Substitutions in a minibinder against a ribosomal protein acetyltransferase

The surface covered by the binder is a stretch of β-sheet bordered by helices and loops, where exposed aromatic and aliphatic side chains lie among charged and polar ones. It belongs to the [ribosomal protein bS18]-alanine N-acetyltransferase of Eubacteriales, and the binder is a helical miniprotein of 87 residues. All structures and binding effects described here are model predictions, and experiments might show otherwise.

Target sequence: MVIRKASKEDIEAIYAIEVDSFSVPWSLESITKELENPVAYYLIAEEEGQVLGYAGLWDVVGEGQITNIAVRPSGRRKGIGKQLVDGLIAYGKEKNLEVLILEVRASNTPAINLYTGTGFTDIGRRKNYYTKPTEDAILMAYSIN

Starting binder: HLSKKELEKLLKEFKKWNKQARKDLEKAEEAVAATDDPDKKYDIFYKLFEKVYAKYDYFLPLFKKNRKALNDYWELLRDIFAFVTKR

Structure prediction before any mutation:
């Protein structure tokens, strides 16, 4: 399994995962813009030519704001989520970011456990942040510097 | 290298600016709620993000001396960003 920087050739694979993962997914056009976004950094998890997951962040003047960490159902329980998170942490350390921040559905216990296990801590809550269904977000942070 | 008086003036300016930026975010939230177009949603928040991001260098002397102000600035950018990731 390979963790690598996303490229334009990955747009459709990212979109397929996005549609499967979110009730209000980004469009192909928005994903295209996102890969061209100068503050964005995106990683792909690939196995035998198949994209199984992706993750990314915006480098906001020293704060890494994670946009998404998503893994296909067929790629789950293979440690892909952890490898993607570790990849973003490694990028943040390389760029001397101060902190990584993410939001996650309060009900998404597997994701919360993954983030806790990689060193993220719960720093707050955004009430009724998600829709379809309505749900709180847990705000989590990884301190680098 | 700012004096205490210059830092106090810059802090007052930042607080006023930050308050206005929060109002701009409320307007962006309303505009996004009025559309189902994901490209329009992305563009609205990206334009606001760029506007707020552009102020970093102007307030940098304050941020070097006042950690709370820097955290407030990051929190504003994080809140704008949250609409990009809320899906």
């Amino acid at each position: 399994m390979v963790i690598r920087k996303a490229s334009k050739e990955d747009i459709e694979a990212i979109y397929a995962i996005e549609v499967d993962s979110f009730s209000v997914p980004w469009s192909l056009e928005s994903i295209t813009k996102e890969l061209e976004n100068p503050v964005a950094y995106y990683l792909i998890a690939e196995e035998e030519g198949q994209v199984l997951g992706y993750a990314g962040l915006w480098d906001v003047v020293g704060e890494g704001q994670i946009t998404n960490i998503a893994v296909r159902p067929s790629g789950r329980r293979k440690g892909i989520g952890k490898q993607l998170v570790d990849g973003l942490i490694a990028y943040g350390k390389e760029k001397n970011l101060e902190v990584l921040i993410l939001e996650v559905r309060a009900s998404n216990t597997p994701a919360i456990n993954l983030y806790t296990g990689t060193g993220f801590t719960d720093i707050g809550r955004r009430k009724n942040y998600y829709t379809k269904p309505t749900e709180d977000a847990i705000l989590m942070a990884y301190s680098i510097n | 290298h700012l004096s205490k008086k210059e830092l106090e003036k810059l802090l007052k300016e930042f607080k006023k600016w930050n308050k206005q930026a929060r109002k701009d975010l409320e307007k962006a939230e309303e505009a996004v709620a009025a559309t189902d177009d994901p490209d329009k949603k992305y563009d609205i928040f990206y334009k606001l993000f760029e506007k707020v991001y552009a102020k970093y260098d102007y307030f940098l002397p304050l941020f070097k001396k006042n950690r709370k102000a820097l955290n407030d600035y990051w929190e504003l950018l994080r809140d704008i960003f949250a609409f990009v990731t809320k899906r």

Each round alters the baseline, meaning the best design so far, and is judged against it. Substitutions are always in the binder.

Round 1 combines Asp39→Ser and Leu77→Met. Asp39, on helix 2, hydrogen-bonds to the target's Ser27 and Ser30 and lies near its Glu29, while Leu77, on helix 3, rests on target Val60. Predicted binding goes up, and both substitutions are carried forward. Ser39 keeps the bond to Ser27, and Met77 still covers Val60. Removing a negative charge beside a glutamate plausibly relieves repulsion, although the two effects cannot be separated.

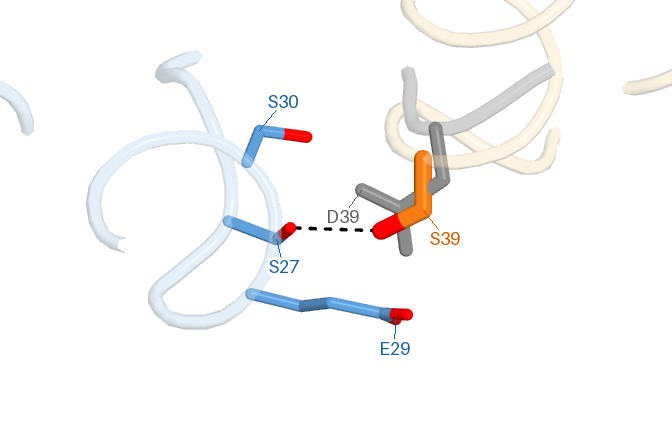
Asp39→Ser, with the old side chain in gray, the new one in orange, and target Ser27, Glu29 and Ser30 in blue. Only one of the repeated predictions is pictured each time, with dashes for its possible hydrogen bonds; the text follows the consensus of the predictions, so the two can differ.

Round 2 alters the C-terminal tail with Lys86→Trp and Arg87→Val. Lys86 lies against target Tyr129; Arg87 forms a salt bridge with target Glu18 and contacts Phe22 and Trp26. Modelled engagement of the target wanes, so the baseline stands. Trp86 settles against the target's Phe22, Val24 and Trp26, and Val87 makes only glancing contacts. The rearranged tail may fit this surface less well, but neither substitution can be blamed alone.

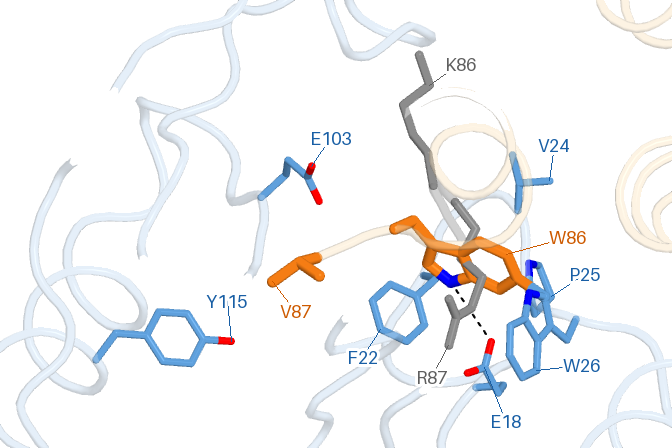
Lys86→Trp and Arg87→Val near target Glu18, Phe22, Val24 and Trp26, with the old binder laid onto the new pose.

Round 3 makes Phe81→Lys on helix 3, where the ring lies across the target's strand residues Trp58, Gln65, Ile66 and Thr67. The target is predicted to be bound better, and this variant becomes the baseline. Lys81 still packs against Trp58, Gln65 and Thr67, and adds a hydrogen bond to the Ile66 backbone and a salt bridge to target Glu103. Lysine probably suits the site because its methylene chain preserves much of the packing while its amine reaches polar partners that a phenyl ring cannot satisfy.

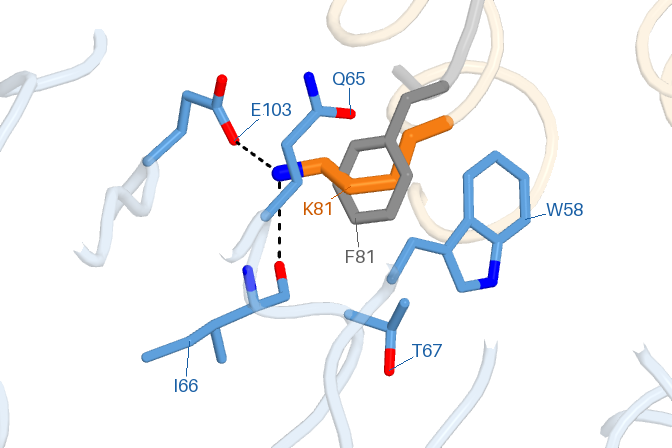
Phe81→Lys with target Trp58, Gln65, Ile66, Thr67 and Glu103.

In round 4, Tyr56→Gln replaces a helix 2 residue that leans on target Val61. The binder shows a computed gain in affinity, and the substitution is kept. Gln56 touches the same valine, while binder Tyr53 gains contact with target Pro38. The smaller side chain may let the helix settle differently, though the contacts offer no clear explanation.

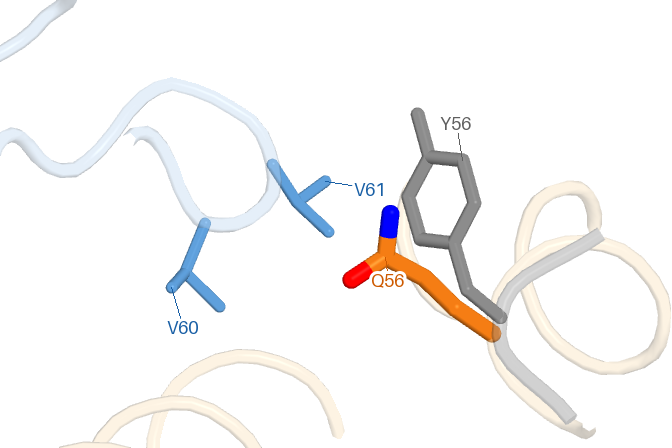
Tyr56→Gln beside target Val60 and Val61.

Round 5 tests Phe63→Leu, at a helix 2 position that only grazes target Val61. Predicted binding is flat, and Phe63 stays. Leucine grazes the same residue, suggesting that so marginal a contact does not require a ring.

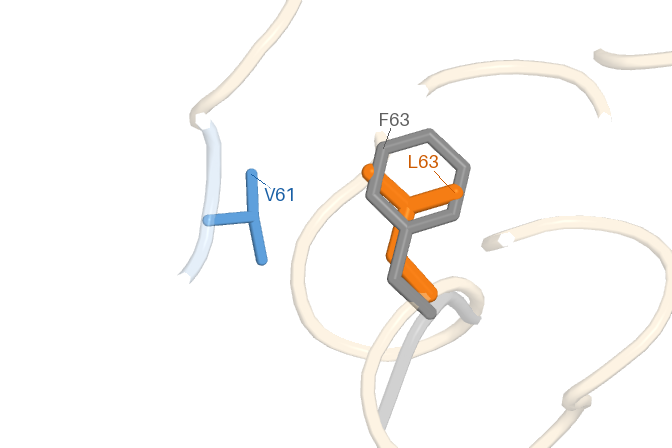
Phe63→Leu beside target Val61.

Round 6 reverses a charge on helix 1 with Glu30→Arg, where the glutamate has no persistent contact with the target. Modelled engagement is essentially unchanged, and the baseline is retained. Arginine finds no partner either, so the position is probably too remote for its charge to matter.

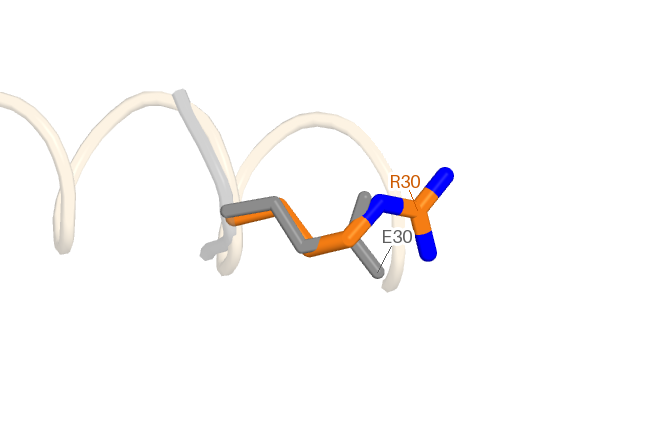
Glu30→Arg, with no target residue near enough to be drawn.

Round 7 pairs Tyr73→Met and Val84→Gly on helix 3. Tyr73 covers the target's Val60 and Val61, and Val84 touches target Trp58 while its backbone hydrogen-bonds to Trp26. The target is expected to be bound worse, and the pair is dropped. Met73 makes no lasting contact, and Gly84 keeps only the backbone bond. Lost hydrophobic packing at either site could be responsible, as could the tendency of glycine to loosen a helix.

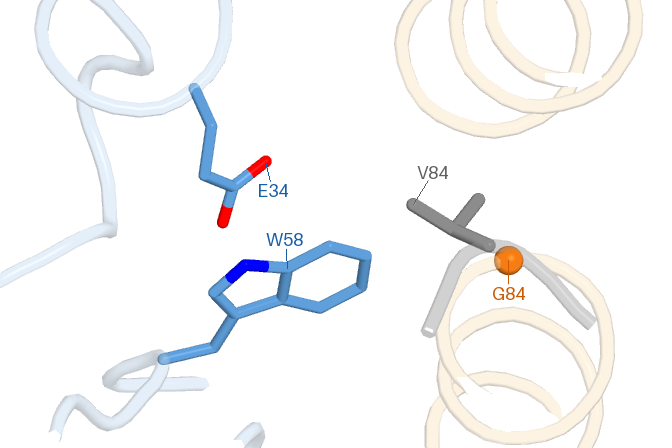
Val84→Gly with target Glu34 and Trp58.

In round 8, Asp79→Ile replaces a helix 3 residue that forms a salt bridge with target Arg126. Computed affinity is on a par with the baseline, which keeps Asp79. Ile79 has no stable contact, but binder Glu75 now pairs with Arg126 and may make up for the lost bridge.

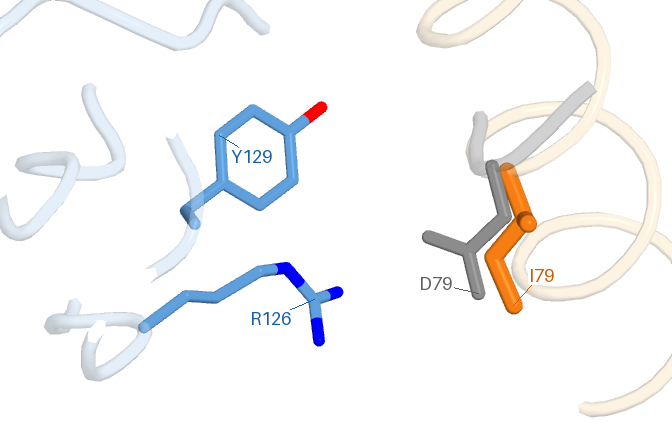
Asp79→Ile with target Arg126 and Tyr129.

Round 9 returns to the tail with Lys86→Glu and Arg87→Pro. In the current baseline, Lys86 lies against the target's Tyr129 and Tyr130 and bonds to the Tyr129 backbone. Arg87 bridges to target Glu18, contacts Phe22, Val24 and Trp26, and hydrogen-bonds to Tyr54 and Asn68. Predicted binding stays level, and neither substitution is adopted. Nearly all of these contacts vanish, while salt bridges appear from binder Glu75 to target Arg126 and from binder Arg78 to target Glu103. Either these compensate, or the tail contributes less than its contacts suggest. The loss of Arg87 alone is therefore an unlikely explanation for round 2.

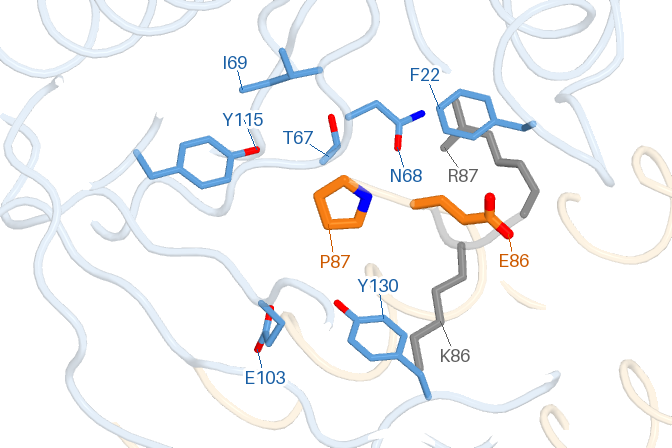
Lys86→Glu and Arg87→Pro near target Phe22, Asn68 and Tyr130, with the old binder laid onto the new pose.

Round 10 combines Phe45→Met on helix 2 with Phe83→Leu on helix 3. Neither phenylalanine touches the target consistently. Modelled engagement intensifies, and both substitutions enter the baseline. Met45 reaches target Trp58, whereas Leu83 stays out of contact. A flexible methionine may fit against the indole more readily, but Leu83 could also act through the binder's own packing.

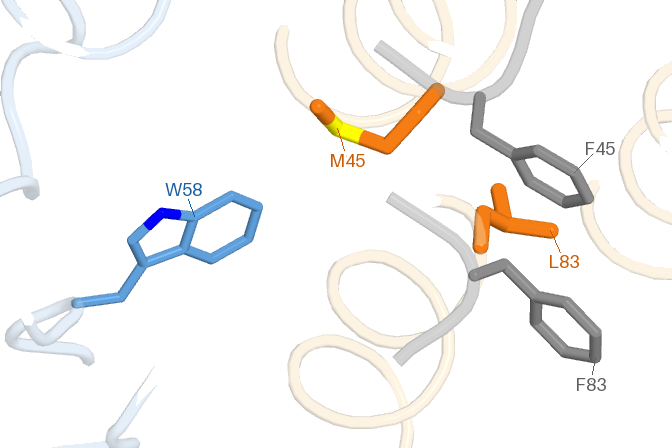
Phe45→Met and Phe83→Leu with target Trp58.

Round 11 makes Met45→Gly and Lys86→Leu, replacing the residue on target Trp58 and the one on target Tyr129 and Tyr130. The target is predicted to be bound about as well as before, so the baseline holds. Gly45 loses its contact, and Leu86 stays against both tyrosines without the backbone bond. Binder Ile80 and Val84 now touch Trp58 and may stand in for methionine, which cautions against crediting Met45 alone for round 10.

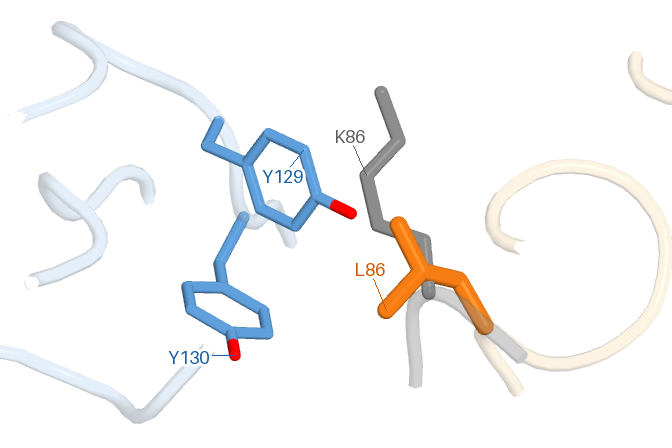
Lys86→Leu with target Tyr129 and Tyr130.

Round 12 introduces Tyr46→Glu on helix 2, where the tyrosine rests on target Asn37. The binder shows parity in computed affinity, and Tyr46 is retained. Glu46 forms a salt bridge with target Lys33, apparently exchanging one contact for another of similar worth.

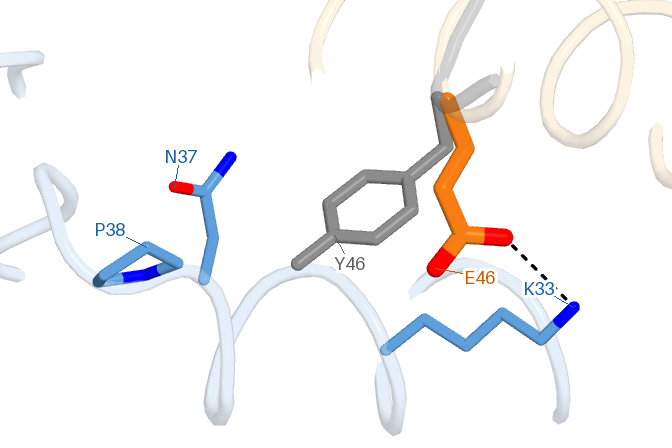
Tyr46→Glu with target Lys33, Asn37 and Pro38.

Round 13 tests Phe63→Met, the phenylalanine by now being packed against target Val61. Predicted binding is flat, leaving the baseline in place. Met63 only brushes the valine, and together with round 5 this implies that the position tolerates several hydrophobic side chains.

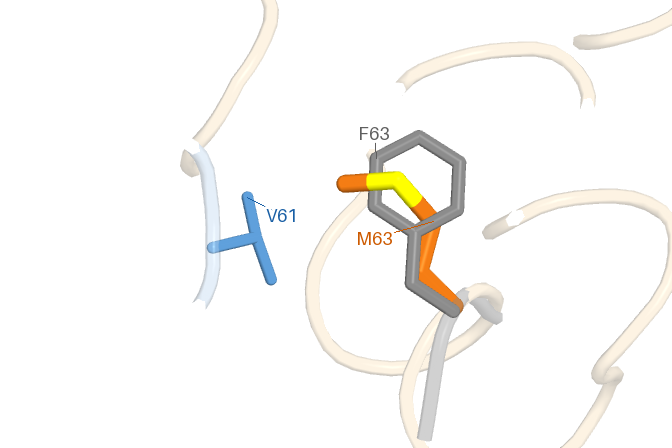
Phe63→Met beside target Val61.

In round 14, Phe49→Trp enlarges a helix 2 ring that sits among the target's Asn37, Pro38, Val39 and Trp58. Modelled engagement persists at about the same level, and Phe49 stays. Tryptophan meets the same residues, while binder Tyr46 loses its contact with Asn37. Phenylalanine seems large enough to cover this patch.

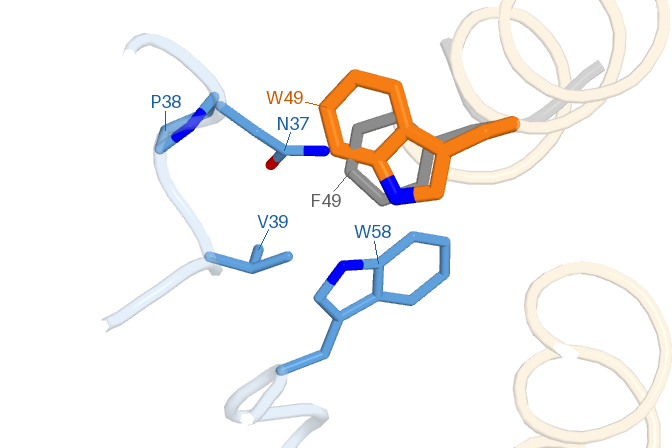
Phe49→Trp with target Asn37, Pro38, Val39 and Trp58.

Round 15 makes Asp79→Glu, lengthening the side chain that pairs with target Arg126. The target is expected to be bound as well as by the baseline, which is kept. Glu79 does not hold the salt bridge despite having the same charge. As with isoleucine, losing this bridge appears to cost little.

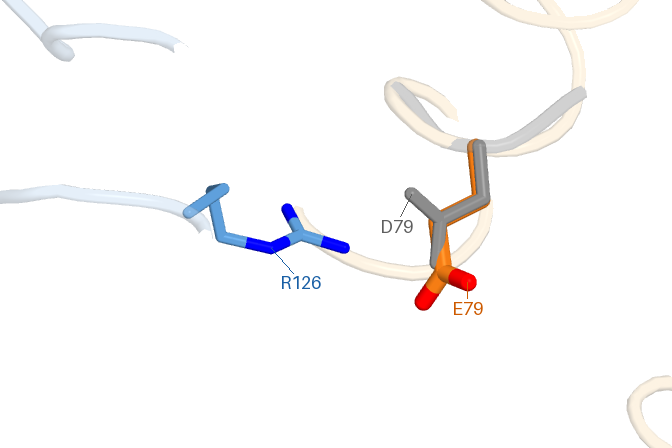
Asp79→Glu with target Arg126.

Round 16 combines Pro38→Thr on helix 2 and Arg78→Tyr on helix 3. The binder's Pro38 skims target Pro25, Ser27 and Ser30, while Arg78 bridges to target Glu63 and lies against Gln65 and Ile101. Computed affinity roughly matches the baseline, and the pair is not adopted. Thr38 touches target Val24 and bonds to the Pro25 backbone. Tyr78 stays on Gln65 and Ile101 and hydrogen-bonds to target Glu103, but the Glu63 bridge is gone, as is the one from binder Lys81 to Glu103. The gains and losses may cancel.

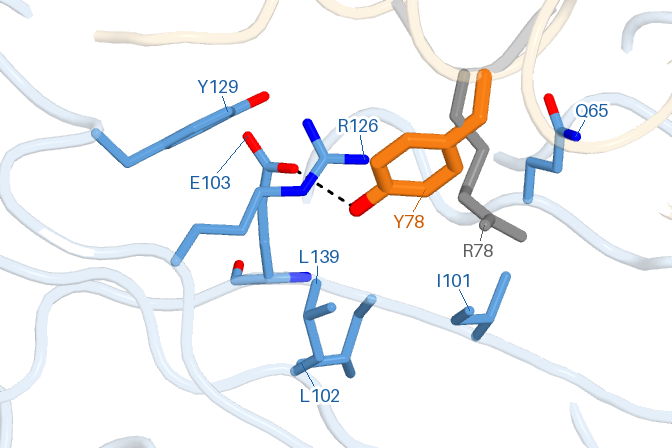
Arg78→Tyr with target Gln65, Ile101 and Glu103.

The best design overall is the baseline established in round 10, which carries Asp39→Ser, Phe45→Met, Tyr56→Gln, Leu77→Met, Phe81→Lys and Phe83→Leu. It is predicted to bind far better than the starting design, and its interface is modelled with confidence.

Final binder: HLSKKELEKLLKEFKKWNKQARKDLEKAEEAVAATDDPSKKYDIMYKLFEKVYAKQDYFLPLFKKNRKALNDYWELMRDIKALVTKR

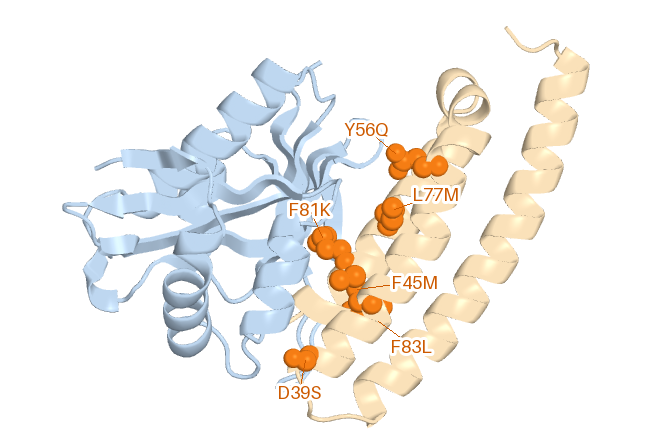
The final complex, with the target in pale blue, the binder in pale orange, and the side chains that differ from the start as orange spheres.

The predictions favor a binder that covers the target's Trp58, Val60, Val61 and the loop from Asn37 to Val39 with aromatic or other hydrophobic side chains. Here these include binder Phe49, Tyr53, Tyr73, Trp74 and Met77, with Val84 reaching target Trp26, although Tyr53 and Trp74 are never varied and their role is inferred from contacts alone. The clearest individual preferences are for lysine over phenylalanine at binder position 81, where it can both pack on the sheet and reach target Glu103, and for glutamine over tyrosine at 56. A small neutral hydrogen-bonding residue at 39, methionine at 45 and 77, and leucine at 83 are favored only as members of the pairs in which they are tested.

Binder positions 30, 46, 49, 63 and 79 accept the alternatives tried with little predicted effect, so an added salt bridge or a larger ring is no assurance of a gain. The tail is also fairly tolerant, except for tryptophan at 86 combined with valine at 87. Beyond that pair, the predictions argue against stripping the packing from positions 73 and 84 together and, more tentatively, against placing an acidic side chain beside the target's Glu29.